# Tuning a nanobody against a Flavobacteriales DUF4783 protein

The target, a DUF4783 domain-containing protein from a Flavobacteriales bacterium: MKLTITIFLLSISAFFFNPFPENDIFSNAFKTGNAKEISKYFGNSVDLNIPGSEGVYSKAQAEQILKDFFTKNTTKSYSSLHNGTSKDSHYAIGSLITAKGTFRTYVLYKKEGANITIQELRLEQE

The starting nanobody (VHH): QVQLVESGGGLVQVGGSLRLSCVVSGSVDDILLMGWYRQAPGKRREMVADIFDDGTTYYAGSVKGRFTISRDNAKKTSYLQMNNVKPEDTGVYYCRLAYDGAYWGQGTQVTVSS

Co-folded model of the target and the binder:
């Protein structure tokens, strides 16, 4: 019976379930500016695109670049905008608000069971 | 195999309009993201616009209000309508899609002349 839809009355029960896309796997790390936490998901190399730093970097290099970014751009908040899967690839896209501006985040990653490997991370100023 | 072919680039006068197209060929379905990037000489490739499978769009601040991205899922095609173009819009425009990885087209040149 499709009547249940009509009551999409707003579930203020969204109050008990986050009505926004709850988050992507990286949300807590972005919210806290925690480069080390994000870097746990880097493979031996990662395609990074952050203002001033574009290219393929080692895990250690990418972590340092991301740490410098968060140091210079102190995080105020993060919201997940889109998550999706196409074939074997996953995308997590969000909005990172910092003291120096708002950045669109893009994380392309692979997931094999519990193993998550970031292939590409982009931070693009809006 | 997946291929992206951009078309519609060329010379356009300041204040004019141009429409770019990107056709995706190959065995693909359920494309999550189609987008456009651009690169001026000596500069990094920058995002211009994205459109998701549900129709949600995002734009770079420099083009918001002037450019419109759209897509036709049946034709596996994205469009970038460029209106009121400015000299800073000159560059090579690349389409991008997300499917089982990130894919890029070969690029199409847009040159804005006064």
């Amino acid at each position: 019976m499709k009547l249940t839809i009509t009551i999409f009355l707003l579930s203020i029960s969204a109050f008990f379930f986050n009505p926004f896309p709850e988050n992507d796997i990286f949300s807590n790390a972005f919210k806290t500016g925690n480069a080390k936490e994000i870097s746990k998901y880097f493979g031996n190399s990662v395609d990074l695109n952050i203002p001033g730093s574009e290219g393929v970097y080692s895990k250690a290099q990418a972590e340092q670049i991301l740490k410098d970014f968060f140091t210079k751009n102190t995080t105020k908040s993060y919201s997940s905008l889109h998550n999706g899967t196409s074939k074997d690839s996953h995308y997590a896209i969000g909005s990172l608000i910092t003291a120096k501006g708002t950045f669109r985040t893009y994380v392309l990653y692979k997931k094999e069971g519990a193993n998550i490997t970031i292939q590409e991370l982009r931070l693009e100023q809006e | 195999q997946v291929q992206l072919v951009e078309s519609g680039g060329g010379l356009v006068q300041v204040g004019g309009s141009l429409r770019l197209s990107c056709v995706v060929s190959g065995s693909v379905d359920d494309i999550l993201l189609m987008g456009w990037y651009r690169q001026a000489p000596g500069k990094r490739r920058e995002m211009v616009a994205d459109i998701f499978d549900d129709g949600t769009t995002y734009y770079a601040g420099s083009v918001k209000g002037r450019f419109t991205i759209s897509r036709d899922n049946a034709k596996k095609t994205s469009y970038l309508q460029m209106n009121n173009v400015k000299p800073e819009d000159t560059g090579v425009y690349y389409c991008r899609l997300a499917y089982d990885g990130a894919y890029w087209g070969q690029g199409t040149q847009v040159t804005v002349s006064s």

The site is mostly β-strand. It includes target residues L81, H82, Y91, I93 and Y106, a stretch from G84 to H90 that turns at K87, and charged side chains such as R104, E120, R122 and E124. The nanobody meets it with all three CDRs and some framework. Numbering is sequential along each chain and follows no antibody scheme.

All structures and binding outcomes here are computed predictions, not measurements. Each design is built on and compared with the baseline, meaning the best design up to that point.

## CDR2 and the patch around target H82

F52S leaves predicted affinity about where it was. The CDR2 phenylalanine rests against target H82 and I93, while serine reaches only H82. Binder L32 adds contacts with target S86 and S89, which may offset the loss. The aromatic ring appears dispensable, but the baseline keeps F52.

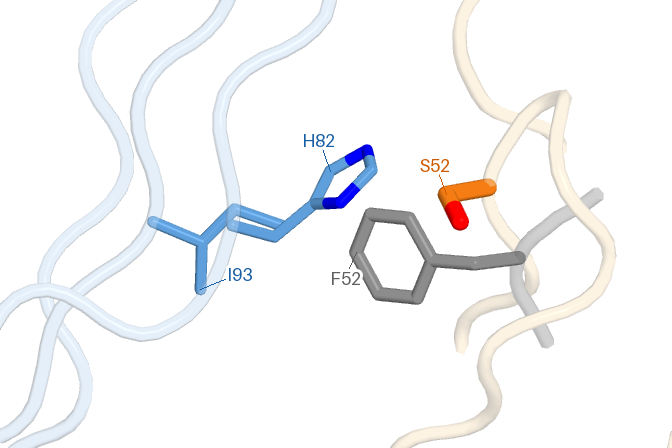
F52S beside target H82 and I93, with the old side chain in gray, the new one in orange and target residues in blue. Dashes in these pictures mark polar contacts in a single prediction; only those that persist from model to model count as bonds in the text.

With Y58D, the modelled interaction gets weaker. This CDR2 tyrosine lies against target L81, H82 and R104, and the aspartate variant has no reliable pose. A negative charge might seem a good partner for R104, but a short carboxylate probably cannot replace the ring's broad packing surface. Y58 stays.

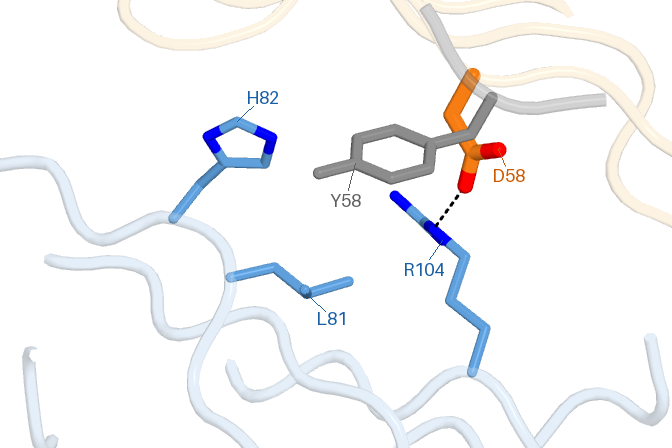
Y58D with target L81, H82 and R104.

F52P comes out ahead in the prediction and becomes the baseline. Proline keeps the contacts with target H82 and I93, and binder L32 now also lies against target S86, S89 and H90. Serine allowed some of the same L32 contacts but gave up I93. Proline may succeed by being compact and still nonpolar, and it could also stiffen the loop.

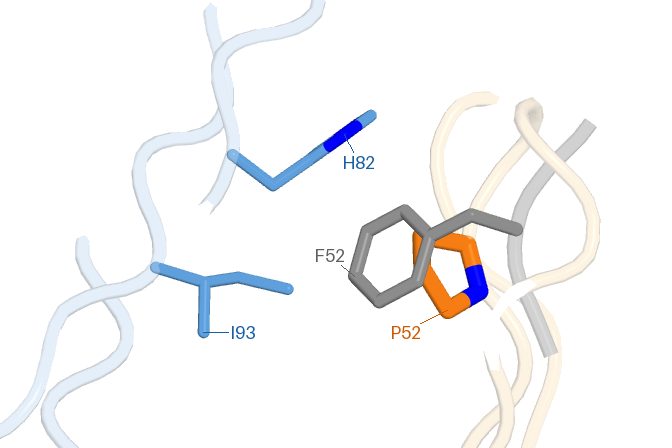
F52P with target H82 and I93.

## CDR3 near target L108, with a CDR2 neighbor

D53Q+G101K+A102G is inferior by the score and is dropped. In CDR2, D53 hydrogen-bonds to target H82, whereas glutamine only grazes T85. The two CDR3 positions have marginal contact around target L108 both before and after. Binder D29 gains a salt bridge to target K87, but binder L32 loses target G84 and binder L33 loses target Y91. The blame cannot be assigned to one change.

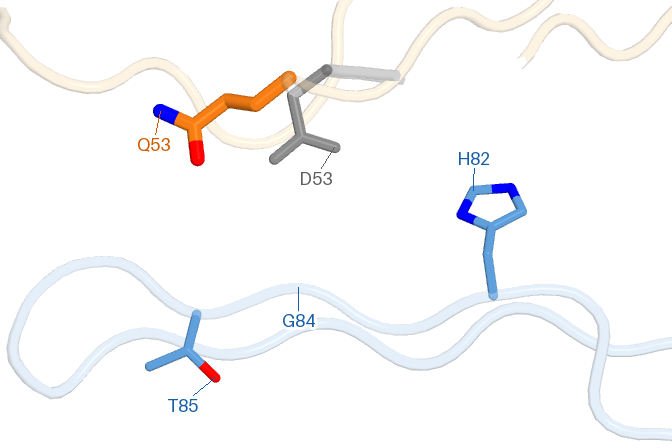
D53Q with target H82, G84 and T85.

G101R makes the modelled interaction much stronger, and it is carried forward. The contacts do not explain this. Glycine brushes target L108 and Q119, arginine brushes only L108, and framework R44 loses its hydrogen bond to target N49.

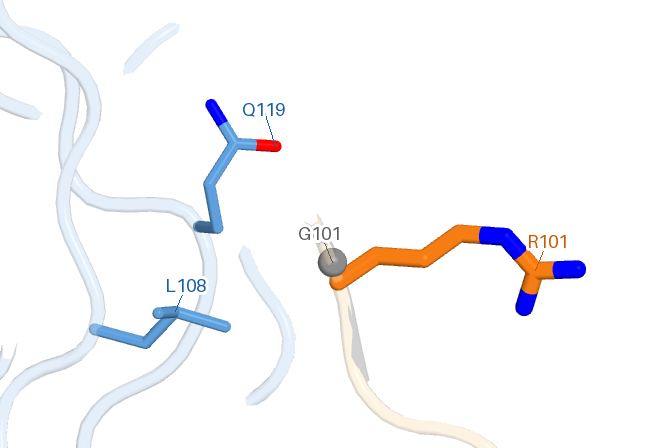
G101R with target L108 and Q119.

## CDR1 and CDR2 around target Y91

With L32I, predicted affinity falls sharply, so leucine stays. This CDR1 side chain nestles among target G84, T85, S86, S89, H90 and Y91. Isoleucine keeps only T85, S86 and Y91, and binder P52 also loses target I93. The two residues have the same size and similar hydrophobicity, so shape is the likely cause: isoleucine branches closer to the backbone.

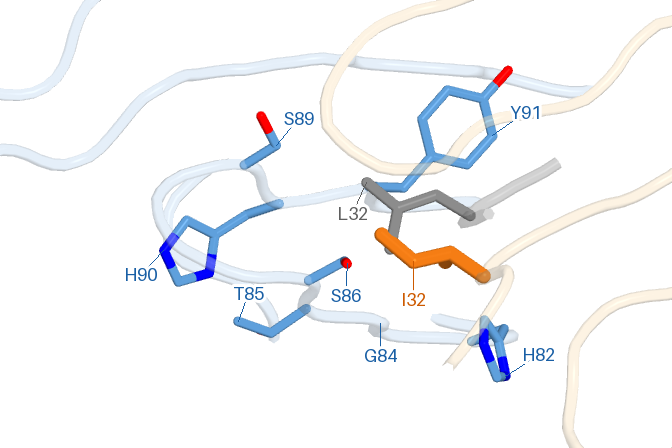
L32I among target G84, T85, S86, S89, H90 and Y91.

D50L+D54T+Y58Q lands far behind in the prediction and is discarded. In the baseline, D50 hydrogen-bonds to target Y106 and pairs with R122, D54 hydrogen-bonds to target H82, and Y58 covers target L81, I93 and R104. The variant has no dependable pose. Removing both carboxylates and the ring probably strips too much from CDR2, though their individual shares are unknown.

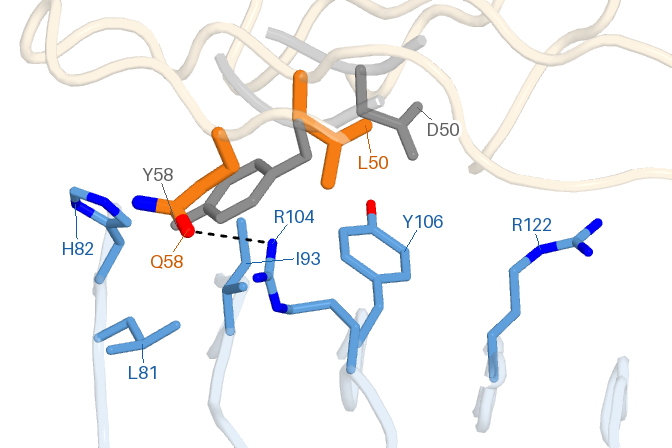
Y58Q and D50L with target L81, I93, R104, Y106 and R122.

L33A+D53Q+T56S is superior by the score and becomes the baseline. Alanine in CDR1 still contacts target Y91. In CDR2, Q53 trades the aspartate's bond to target H82 for one to the T85 backbone, and S56 lightly touches H82 where threonine had no steady contact.

Binder D50 now hydrogen-bonds to target Y91, giving up its bond to Y106 and its salt bridge to R122. Binder P52 also reaches Y91, and the backbone of binder D100 bonds to target Q119. A smaller residue 33 may let CDR2 close in on Y91, but the gain belongs to the set, and D53Q has already appeared in a losing combination.

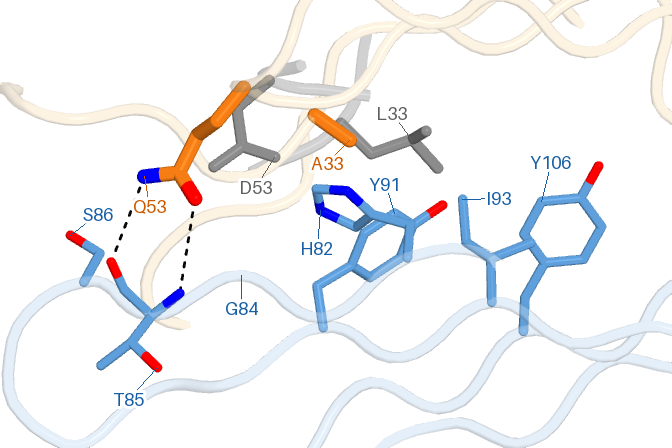
D53Q and L33A with target H82, T85, Y91 and nearby residues.

L32R is expected to reduce affinity greatly, and it is not kept. Leucine's snug fit between target G84 and Y91 gives way to a complex that cannot be placed with confidence. A long, charged side chain probably suits this spot poorly, particularly with target K87 nearby.

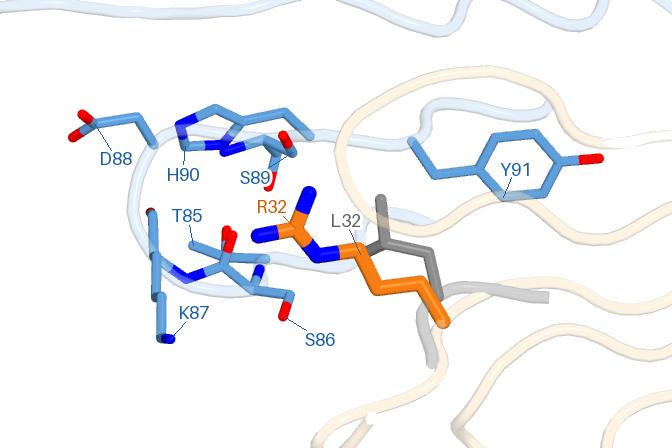
L32R laid onto the earlier design's pose, near target S86, K87, S89, H90 and Y91.

## The CDR2 edge and CDR3

Q53N+Y58L+A102G weakens the modelled interaction, and the baseline stands. Asparagine preserves the bond to the target T85 backbone, and position 102 still only skims target L108 and E120. Leucine at 58 retains target L81 and I93 but misses R104. A tyrosine ring can lie flat along an arginine, so that loss is a plausible contributor. However, binder L32 also loses target G84, and binder D50 shifts its hydrogen bond from target Y91 back to Y106.

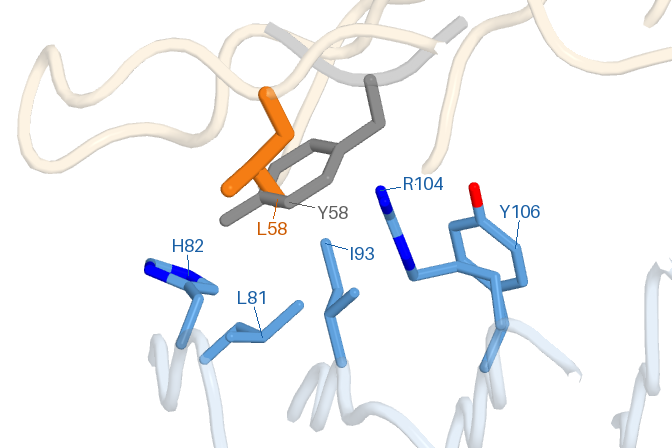
Y58L with target L81, I93 and R104.

Y58E+Y99M+D100K is far inferior by the score and is set aside. The changes remove the ring that covers target L81, I93 and R104, replace a CDR3 tyrosine that only brushes the target, and reverse the charge of D100, whose backbone bonds to target Q119. No trustworthy pose results. This echoes Y58D, although the CDR3 changes could matter too.

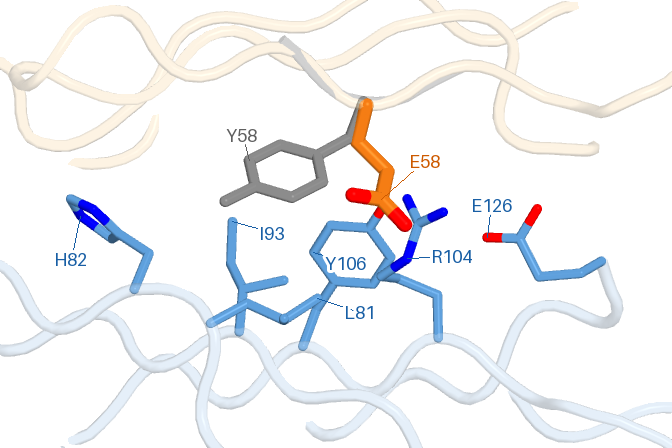
Y58E laid onto the earlier design's pose, near target L81, I93 and R104.

For A98Q, predicted affinity falls, so alanine remains. Its methyl group sits against target Y91, whereas glutamine contacts L108 instead. The backbone bond from binder D100 moves from target Q119 to K110. The longer side chain seems not to fit beside Y91 and may displace CDR3.

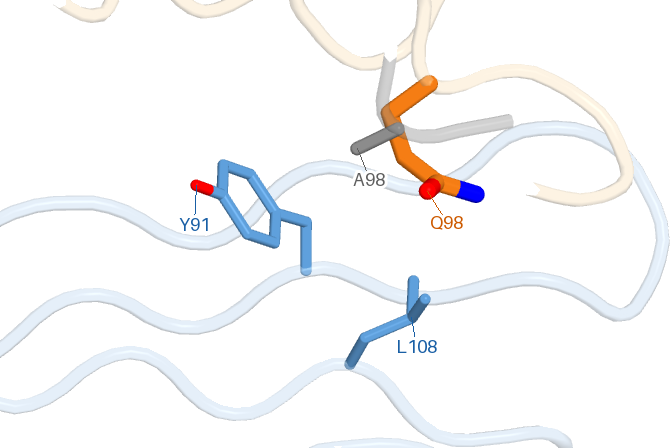
A98Q with target Y91 and L108.

Y59L makes no real difference to the prediction and is not adopted. Either residue only grazes target R104, and a new contact between framework R44 and target E54 brings no evident benefit. Unlike its neighbor Y58, this CDR2 position appears peripheral.

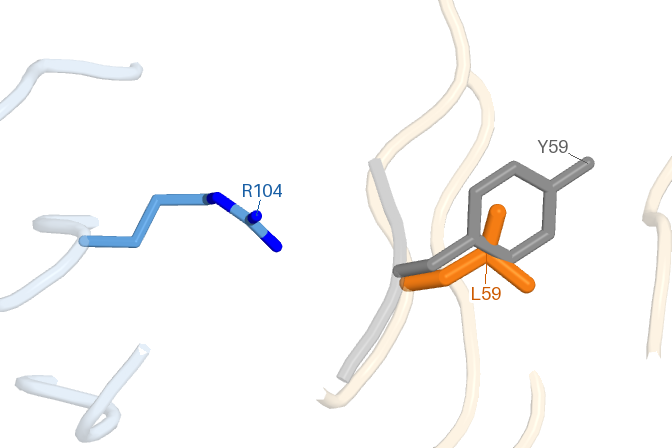
Y59L beside target R104.

## The loops around target S86, Y91 and L108

L32G+R101K+A102G makes the modelled interaction much weaker and is dropped. Glycine replaces all of leucine's packing with a backbone hydrogen bond to target S86, while positions 101 and 102 remain marginal near target L108. Binder D50 and P52 both lose target Y91, and new hydrogen bonds from binder Q53 and A98 do not compensate. Given the single changes at 32, the missing leucine is the leading suspect.

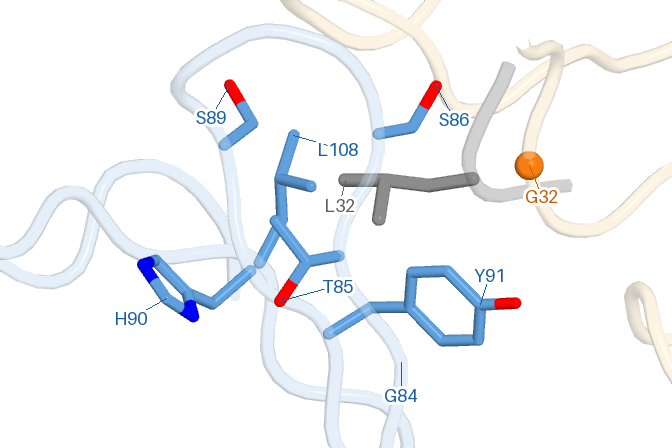
L32G among target G84, T85, S86, S89, H90 and Y91.

With D30P+Q53Y+R96H, predicted affinity drops steeply, and the baseline is unchanged. Proline in CDR1 has no amide hydrogen, and it only rests on target S86 where D30 made a backbone hydrogen bond. Tyrosine at 53 leans on target G84 and gives up the T85 bond. Histidine in CDR3 reduces the salt bridge with target E120 to a hydrogen bond, though it removes a positive charge near R122. Binder P52 also loses target Y91 and I93. Any of these losses could contribute.

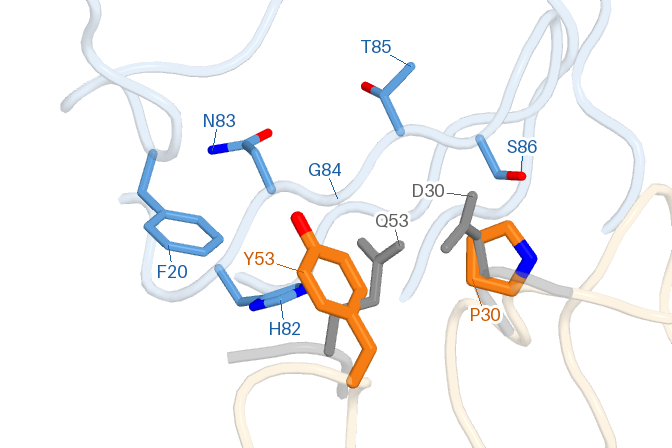
Q53Y and D30P with target G84, T85 and S86.

P52L comes out behind in the prediction, so proline stays. Both residues contact target H82, Y91 and I93. With leucine, binder D50 leaves target Y91 and returns to Y106 and R122, and binder D100 loses its bond to target Q119. As with phenylalanine and serine, the comparison suggests that proline's compact ring or backbone constraint offers something hydrophobicity alone does not.

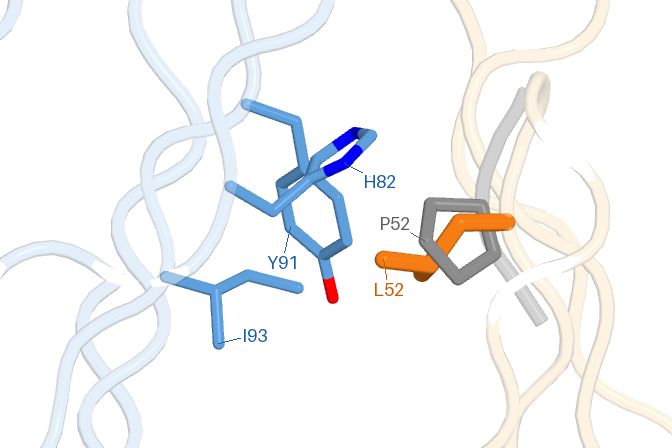
P52L with target H82, Y91 and I93.

R101G is about level by the score, and the baseline retains arginine. Both residues just brush target L108 and Q119. The large predicted gain from G101R therefore does not reverse in this background. The intervening changes may have made arginine redundant, but the contacts cannot settle that.

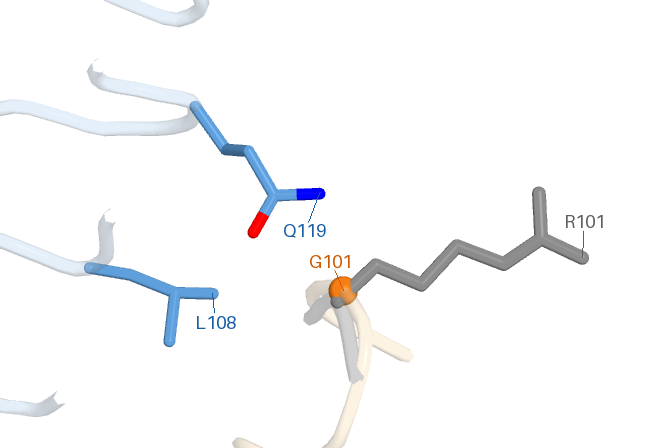
R101G with target L108 and Q119.

## The resulting complex

The best design overall carries L33A+F52P+D53Q+T56S+G101R. It is far superior to the start by the score, and its interface is modelled with confidence.

Its sequence: QVQLVESGGGLVQVGGSLRLSCVVSGSVDDILAMGWYRQAPGKRREMVADIPQDGSTYYAGSVKGRFTISRDNAKKTSYLQMNNVKPEDTGVYYCRLAYDRAYWGQGTQVTVSS

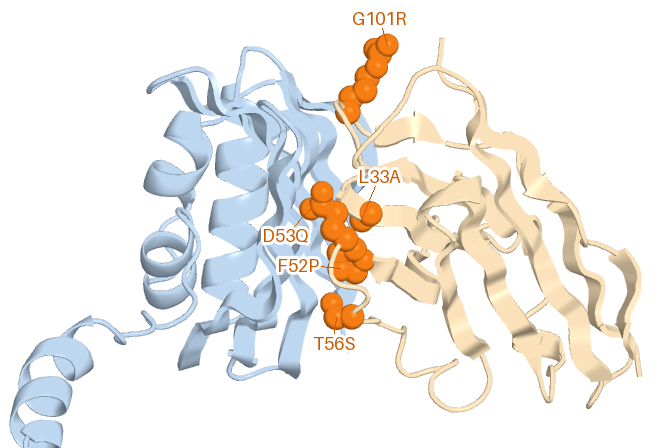
The whole final complex, with the target in pale blue, the binder in pale orange and side chains that differ from the start as orange spheres.

## What this target wants from a binder

The predictions favor close packing around target Y91 and the neighboring strand. The clearest preference is for leucine at binder 32, fitted against target G84–S86 and S89–Y91, where both isoleucine and arginine fare much worse. Compact side chains surround the tyrosine: proline at 52, alanine at 98 and, as part of a favorable combination, alanine at 33. Binder 58 does best as tyrosine, spanning target L81, I93 and R104. Every design that replaces it falls behind, although only aspartate is tested alone.

The predicted polar contacts pair binder D50 with target Y91, D54 with H82, Q53 with the T85 backbone, the D30 backbone with S86, and R96 with E120. These are sensible to preserve, but they are only changed in groups. Framework Y37, R44, M47 and W104 add untested contacts around target R122 and E124. Binder 59 tolerates leucine, and 101 accepts arginine or glycine in the final background.

The predictions argue against reshaping or charging position 32, putting an acid at 58, and using longer side chains at 52 or 98. They also give little reason to trade a well-fitted packing contact for an extra hydrogen bond or salt bridge.